Design review of an antibody Fv against ComFB

The starting design was an antibody Fv that had no reliably modelled position on its target, the competence protein ComFB from Gammaproteobacteria. All structures and binding effects described here were predicted from computer models, and none was measured.

Target sequence: MLLSHESPLAIPTELDSIHNYYEGMVFEALQKKMPSRFGSNDYTADIACVALNNLPPRYIRHDVDMAFYLSPNERQEMVDKVDKAVTDAISFVDNSDKEYDEG

Starting design: VH: EVQLVESGGGLVQPGRSLRLSCTASGFTFSKSLMSWVRQAPGKGLEWVAEIWSKIRNYHTEYAESVKGRFTISRDDSKSIVYLQMNSLRTEDTALYYCTREQIYWDEKNDYLTLGMDVWGKGTTVTVSS VL: DIQMTQSPSSVSASVGDRVTITCRASQSILSLLNWYQQKPGKAPKLLIYAASSLQSGVPSRFSGSGSGTDFTLTISSLQPEDFASYFCQQNLNVPLTFGGGTKVEME

Residues are numbered sequentially along each chain, without an antibody numbering scheme. Binder residues are marked VH or VL, and the parent is the best design at the time.

Benchmarked against the starting design, VH R56→E/E101→T ranked lower for predicted binding. It reversed a charge in CDR-H2 and removed one from CDR-H3. Neither design had a dependable pose, so contacts could not explain the loss.

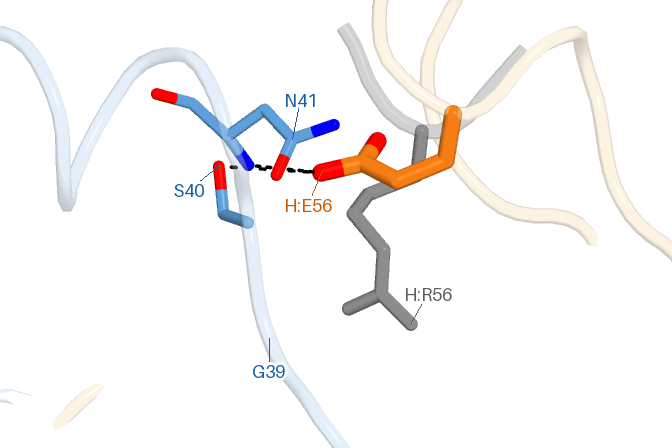
VH R56→E near target G39, S40 and N41, with the old binder laid onto the new pose (old side chain gray, new one orange, target residues blue). In every panel, a dashed line is a polar contact in that particular model; some don't hold up in repeat predictions, and the text doesn't count them.

VH W105→L/D110→Y was predicted to be weaker than the parent. CDR-H3 gave up a large ring at one position and traded an acid for a ring at another. The pose remained uncertain, leaving the cause open.

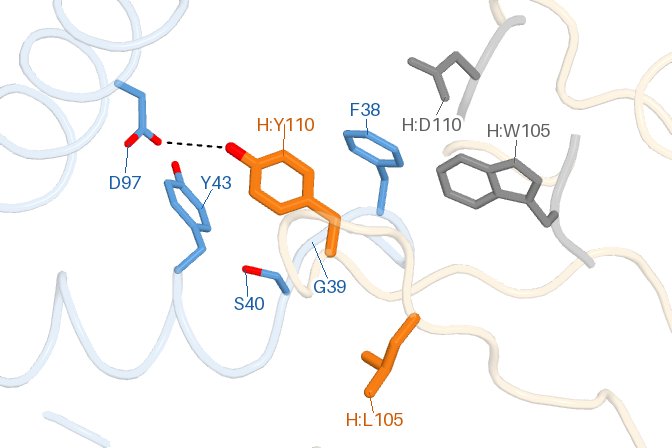
VH W105→L/D110→Y near target F38, Y43 and D97, with the old binder laid onto the new pose.

The bottom line on VH Y111→H/VL L96→N was poorer predicted binding. The substitutions made CDR-H3 and CDR-L3 more polar. Losing hydrophobic surface may have mattered, but there was no trustworthy interface to check this against.

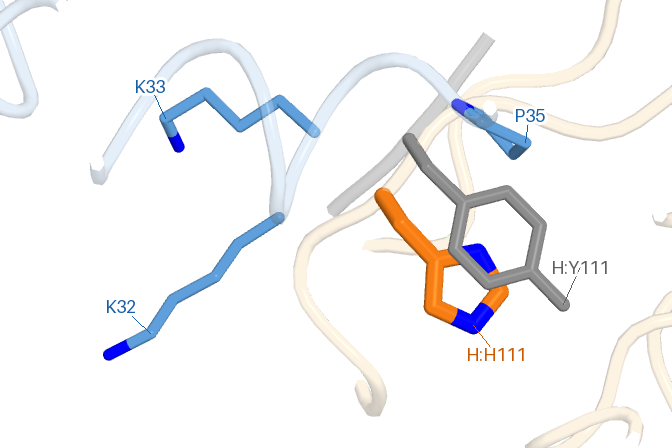
VH Y111→H beside target K32, K33 and P35.

I'd call VH R56→T/VL L32→H neutral for predicted binding. Removing the CDR-H2 charge and placing a polar ring in CDR-L1 left the pose unresolved, and the starting design stayed the parent.

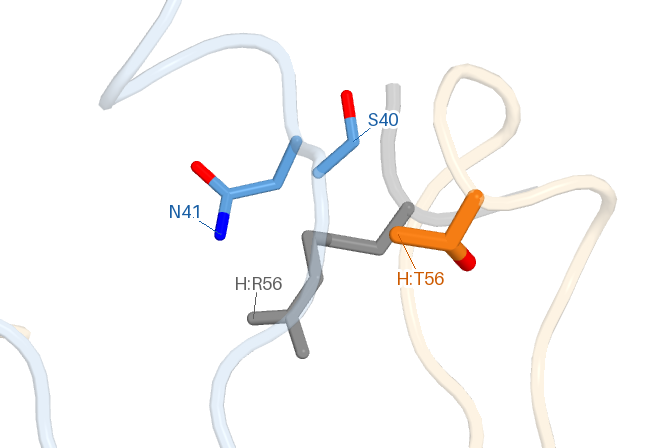
VH R56→T near target S40 and N41, with the old binder laid onto the new pose.

For this binder, VH Y111→E/L112→Y hindered predicted binding. The pair effectively moved a tyrosine one step along CDR-H3, displacing a leucine and leaving an acid behind. Again, no reliable contacts were available to explain the result.

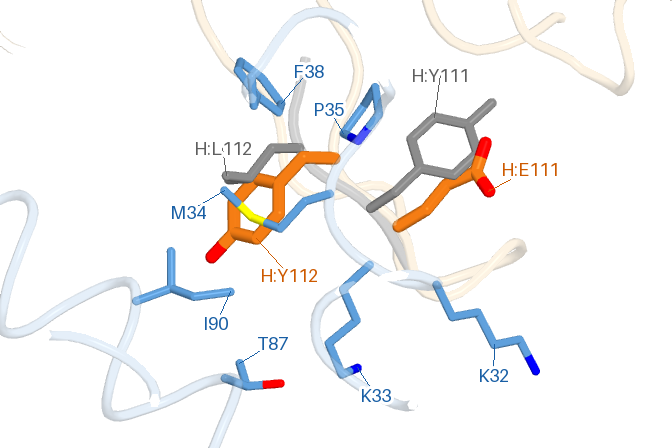
VH Y111→E/L112→Y among target K33, M34, P35, F38 and I90.

Compared with the parent, VH T28→I/VL N91→S ranked higher for predicted binding, and both substitutions were carried forward. The Fv now had a credible pose, in which VL S91 in CDR-L3 made a backbone hydrogen bond to target R37. VH I28 in CDR-H1 had no consistent target contact. The smaller serine may have helped its loop approach the target, but neither substitution was tested alone.

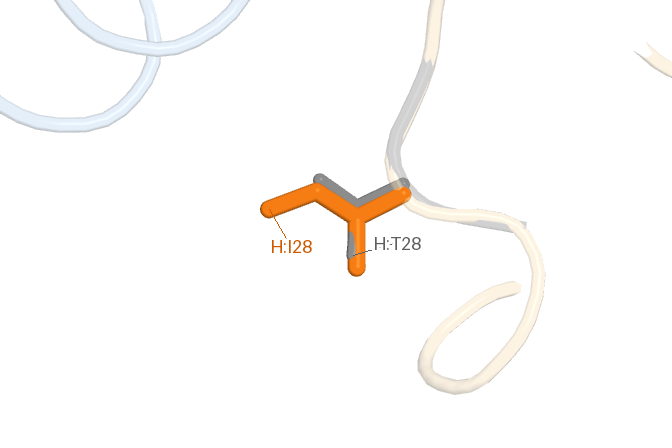
VH T28→I, with the old binder laid onto the new pose and no target residue close enough to draw.

Against this new parent, VH L112→D/VL S91→T was predicted to be far weaker. VH L112 had rested against target M34, F38 and Y43 while sharing a main-chain hydrogen bond with K33, and VL S91 had bonded to target R37. The variant had no dependable pose. An acid would plausibly be costly among those hydrophobic side chains, though the branched threonine may also have disturbed CDR-L3.

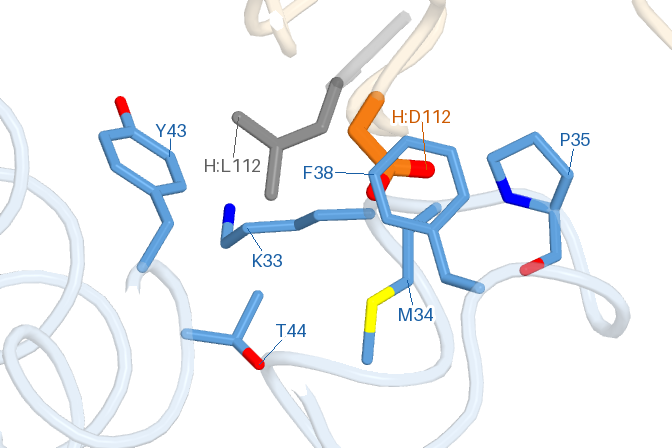
VH L112→D laid onto the parent's pose, near target K33, M34, F38 and Y43.

The verdict on VH W52→I/I55→R was much poorer predicted binding. In the parent's CDR-H2, VH W52 lay against target F38 and N41, and VH I55 against target N41 and D42. Although arginine could in principle pair with that aspartate, the variant could not be placed reliably. Either the loss of the broad indole face or the added length and charge could have been responsible.

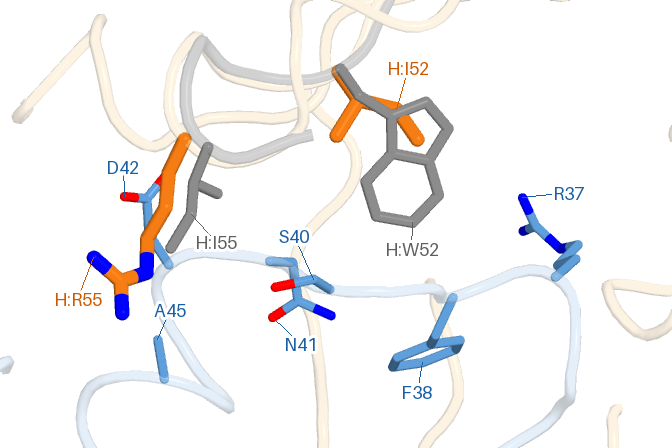
VH W52→I/I55→R laid onto the parent's pose, near target F38, N41 and D42.

I'd count VH S30→N/L112→I as a heavy loss for predicted binding. VH S30 in CDR-H1 had only grazed target D42, whereas VH L112 had sat against the target's M34, F38 and Y43 patch. No clear pose survived. Isoleucine is hydrophobic too, but it branches next to the backbone, so shape may have mattered here. A cost from the asparagine could not be excluded.

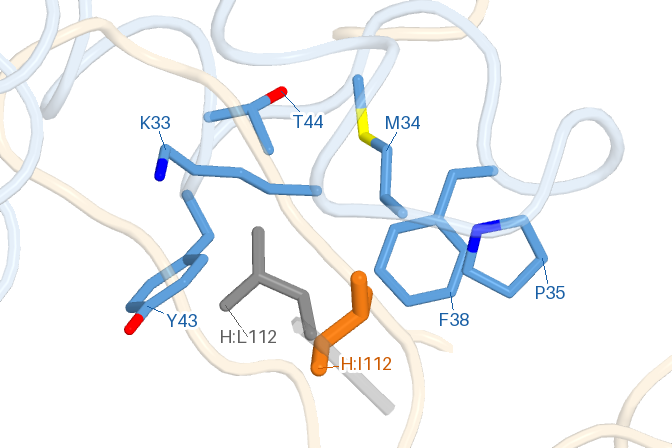
VH L112→I laid onto the parent's pose, near target K33, M34, F38 and Y43.

In this Fv, VH R56→Y/L112→S severely hindered predicted binding. VH R56 had hydrogen-bonded to the backbone of target R37 and F38 and lain along F38, G39 and S40. Tyrosine cannot reproduce arginine's spread of hydrogen-bond donors, and serine offers little to the hydrophobic patch that leucine had covered. Either change could explain why the pose became uncertain.

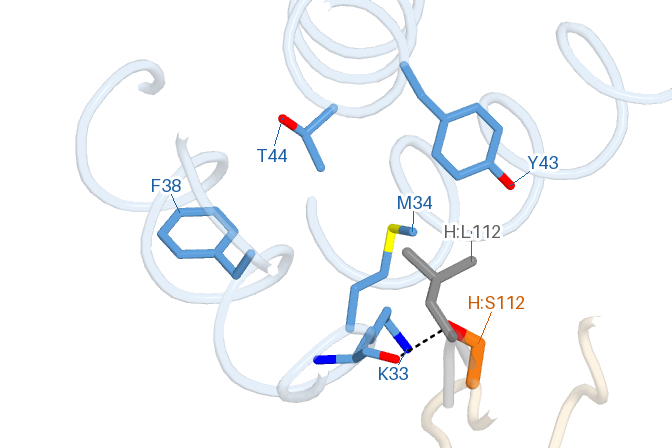
VH L112→S beside target K33, M34, F38 and Y43.

Set against the parent, VH K31→H/I55→T ranked about equally for predicted binding and was not kept. In CDR-H1, VH K31 had touched target D42, while the histidine hydrogen-bonded to target D97. VH T55 kept the contact with target D42 but lost N41. Elsewhere, target D101 gained packing from VH V2 and a salt bridge from VH R100. The gains and losses apparently balanced.

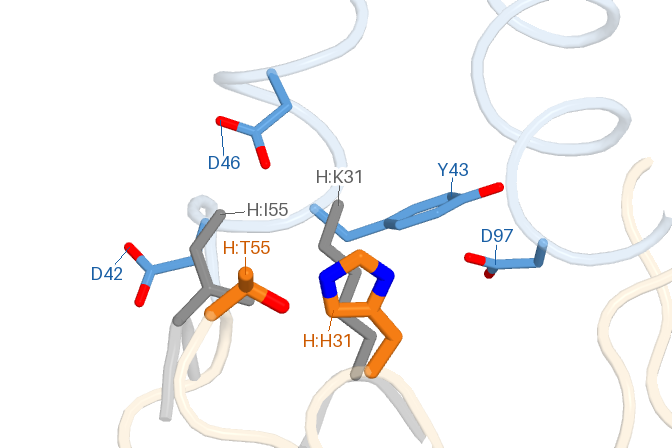
VH K31→H/I55→T near target D42, Y43, D46 and D97, with the old binder laid onto the new pose.

VH W105→I/L114→V came out far weaker than the parent in the predictions. VH W105 had leaned on target K33 and I90, and VH L114 on target F38. Both replacements were smaller and branched near the backbone, and the pose was no longer well defined. Hydrophobic character without the original reach was probably insufficient in this part of CDR-H3.

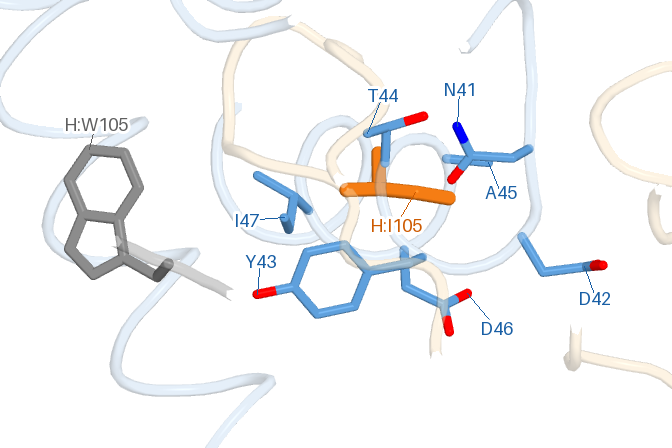
VH W105→I laid onto the parent's pose, with target residues N41 through I47.

The upshot of VH Y111→W/VL L96→S was much poorer predicted binding. VH Y111 had lain along target K32 through P35 and hydrogen-bonded to the M34 backbone, while VL L96 had pressed against target R37. The variant lacked a reliable pose. The bulkier tryptophan may have fitted badly, or serine may have left the target arginine without its nonpolar support.

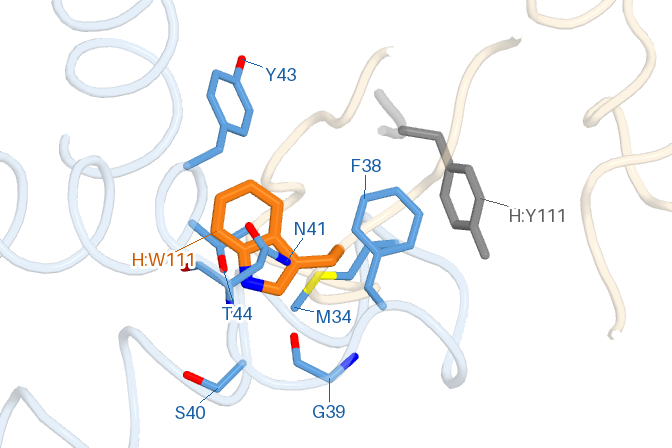
VH Y111→W laid onto the parent's pose, near target M34, F38 and Y43.

I'd call VH G26→D/S30→Y a loser for predicted binding. In CDR-H1, VH D26 lost the glycine's faint contact with target D101, and VH Y30 only brushed target D42, as serine had. The hydrogen bonds from VH R56 and VH Y111 to the target backbone also disappeared, suggesting that changes at the rim had disturbed the center of the interface.

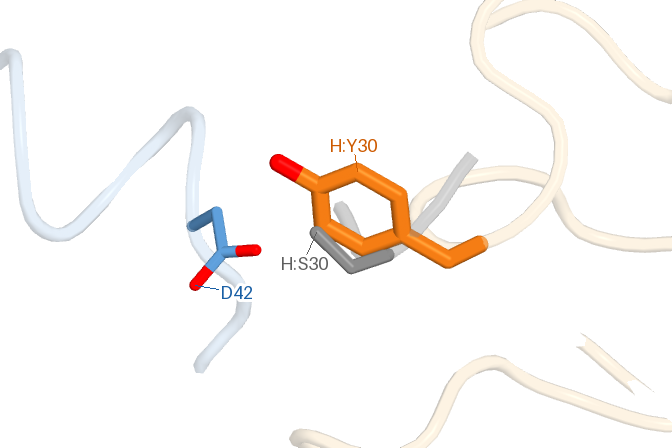
VH S30→Y beside target D42.

For this binder, VH I55→A/L112→F helped predicted binding, and the design became the parent. VH A55 still touched target N41 and D42. VH F112 retained leucine's packing and its main-chain bond to target K33, and added packing against target L30, K33, T44, I47 and I90. VH I103 also reached target N41, and VH D110 no longer sat near the like-charged target D83.

The ring plausibly filled the hydrophobic patch more completely, although its effect was not separated from the alanine's. Tyrosine at VH 112 had earlier been part of a losing design, but it carried an extra hydroxyl, came with VH Y111→E and was made in a different parent.

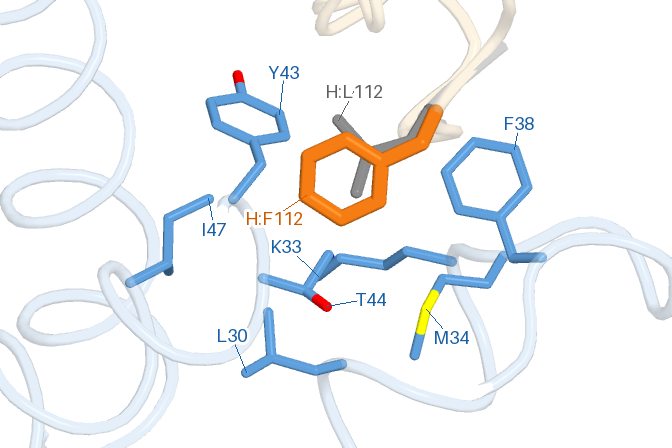
VH L112→F among target L30, K33, M34, F38, Y43, T44 and I47.

Benchmarked against that parent, VH G26→Y/R56→E ranked far lower for predicted binding. Neither residue at VH 26 made a consistent target contact. VH R56 had bonded to the backbone of target R37 and lain against G39 and S40, whereas the glutamate only touched target N41. VH I103 lost target N41, VH F112 lost target T44, and VL S91 lost its bond to target R37. New contacts from VH L114 to target R37 and VL N93 to target S36 evidently did not compensate. Glutamate's side chain cannot donate a hydrogen bond to a backbone carbonyl, which may have contributed.

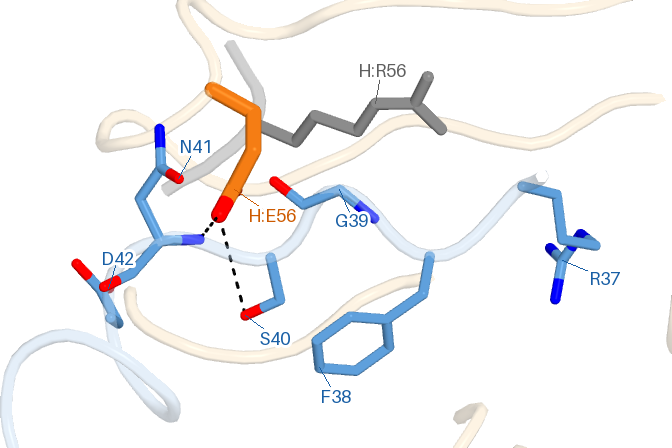
VH R56→E beside target residues R37 through D42.

VH W105→Y/VL L92→A was predicted to be stronger than the parent, and both substitutions were kept. Where tryptophan had rested on target K33 and I90, VH Y105 hydrogen-bonded to target K33 and touched T87. VL L92 had only skimmed target P35 and R37, while the alanine formed a main-chain hydrogen bond with that arginine.

The pose also shifted. VH F27 and VH I28 came against target S96, the latter adding a main-chain bond. In exchange, VH I28 left target Y100, and VH K31 and VH S53 left target D42. A smaller polar ring and a trimmed CDR-L3 may together have let the Fv settle differently.

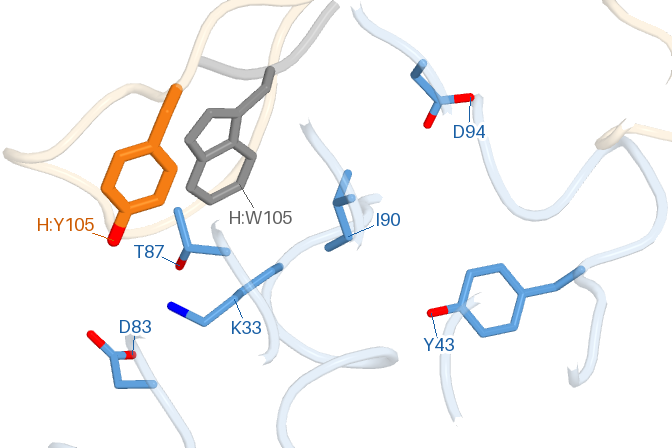
VH W105→Y among target K33, Y43, D83, T87, I90 and D94.

That design was the best overall, carrying VH T28→I/I55→A/W105→Y/L112→F and VL N91→S/L92→A. It ranked far above the start for predicted binding, and its interface was modelled with moderate confidence.

Final design: VH: EVQLVESGGGLVQPGRSLRLSCTASGFIFSKSLMSWVRQAPGKGLEWVAEIWSKARNYHTEYAESVKGRFTISRDDSKSIVYLQMNSLRTEDTALYYCTREQIYYDEKNDYFTLGMDVWGKGTTVTVSS VL: DIQMTQSPSSVSASVGDRVTITCRASQSILSLLNWYQQKPGKAPKLLIYAASSLQSGVPSRFSGSGSGTDFTLTISSLQPEDFASYFCQQSANVPLTFGGGTKVEME

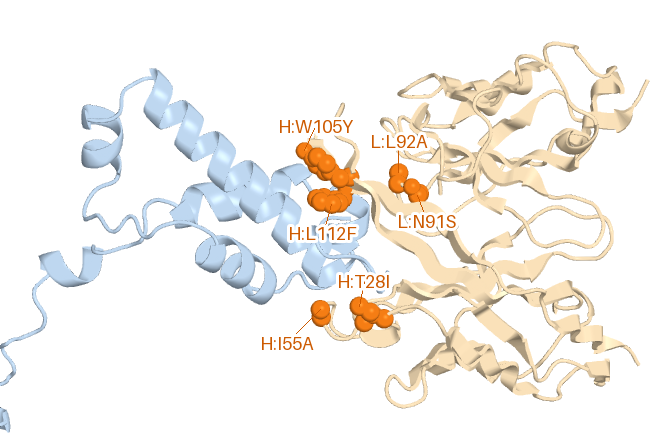
The whole final complex, with the target pale blue, the binder pale orange and the side chains that differ from the start as orange spheres.

The predictions favored a CDR-H3 that covered target K33, P35, F38, T87 and I90 with aromatic and hydrophobic side chains. The best combination was tyrosine at VH 105 and 111, phenylalanine at VH 112 and leucine at VH 114, with VH W52 and VH I103 also against target F38. Because substitutions always came in pairs, these preferences at single positions remain inferences.

Around that core, the models favored complementary charges and backbone hydrogen bonds. Target R37 was held by the acids VH E50 and VH E101, the backbone of VL A92 and the hydrophobic VL L96. VH R56 paired with target D94, VH R100 with target D97, and VH D110 with target K33, while CDR-H1 and VH Q102 engaged the target loop around S96. Small residues at VH 55, VL 91 and VL 92 accompanied the gains. VH D110 and VH D117 ended near the target acids D83 and D97, respectively, and neither was changed in that pose.

The predictions argued against acidic, small polar or beta-branched residues at VH 112, aliphatic replacements for the rings at VH 52 and 105, replacing VH Y111, shortening VH L114, and polar residues at VL 96. Designs that replaced VH G26 or put glutamate or tyrosine at VH 56 also lost ground. Threonine at VH 56 appeared in a neutral design, but only before a pose had emerged, so arginine remained the favored choice there.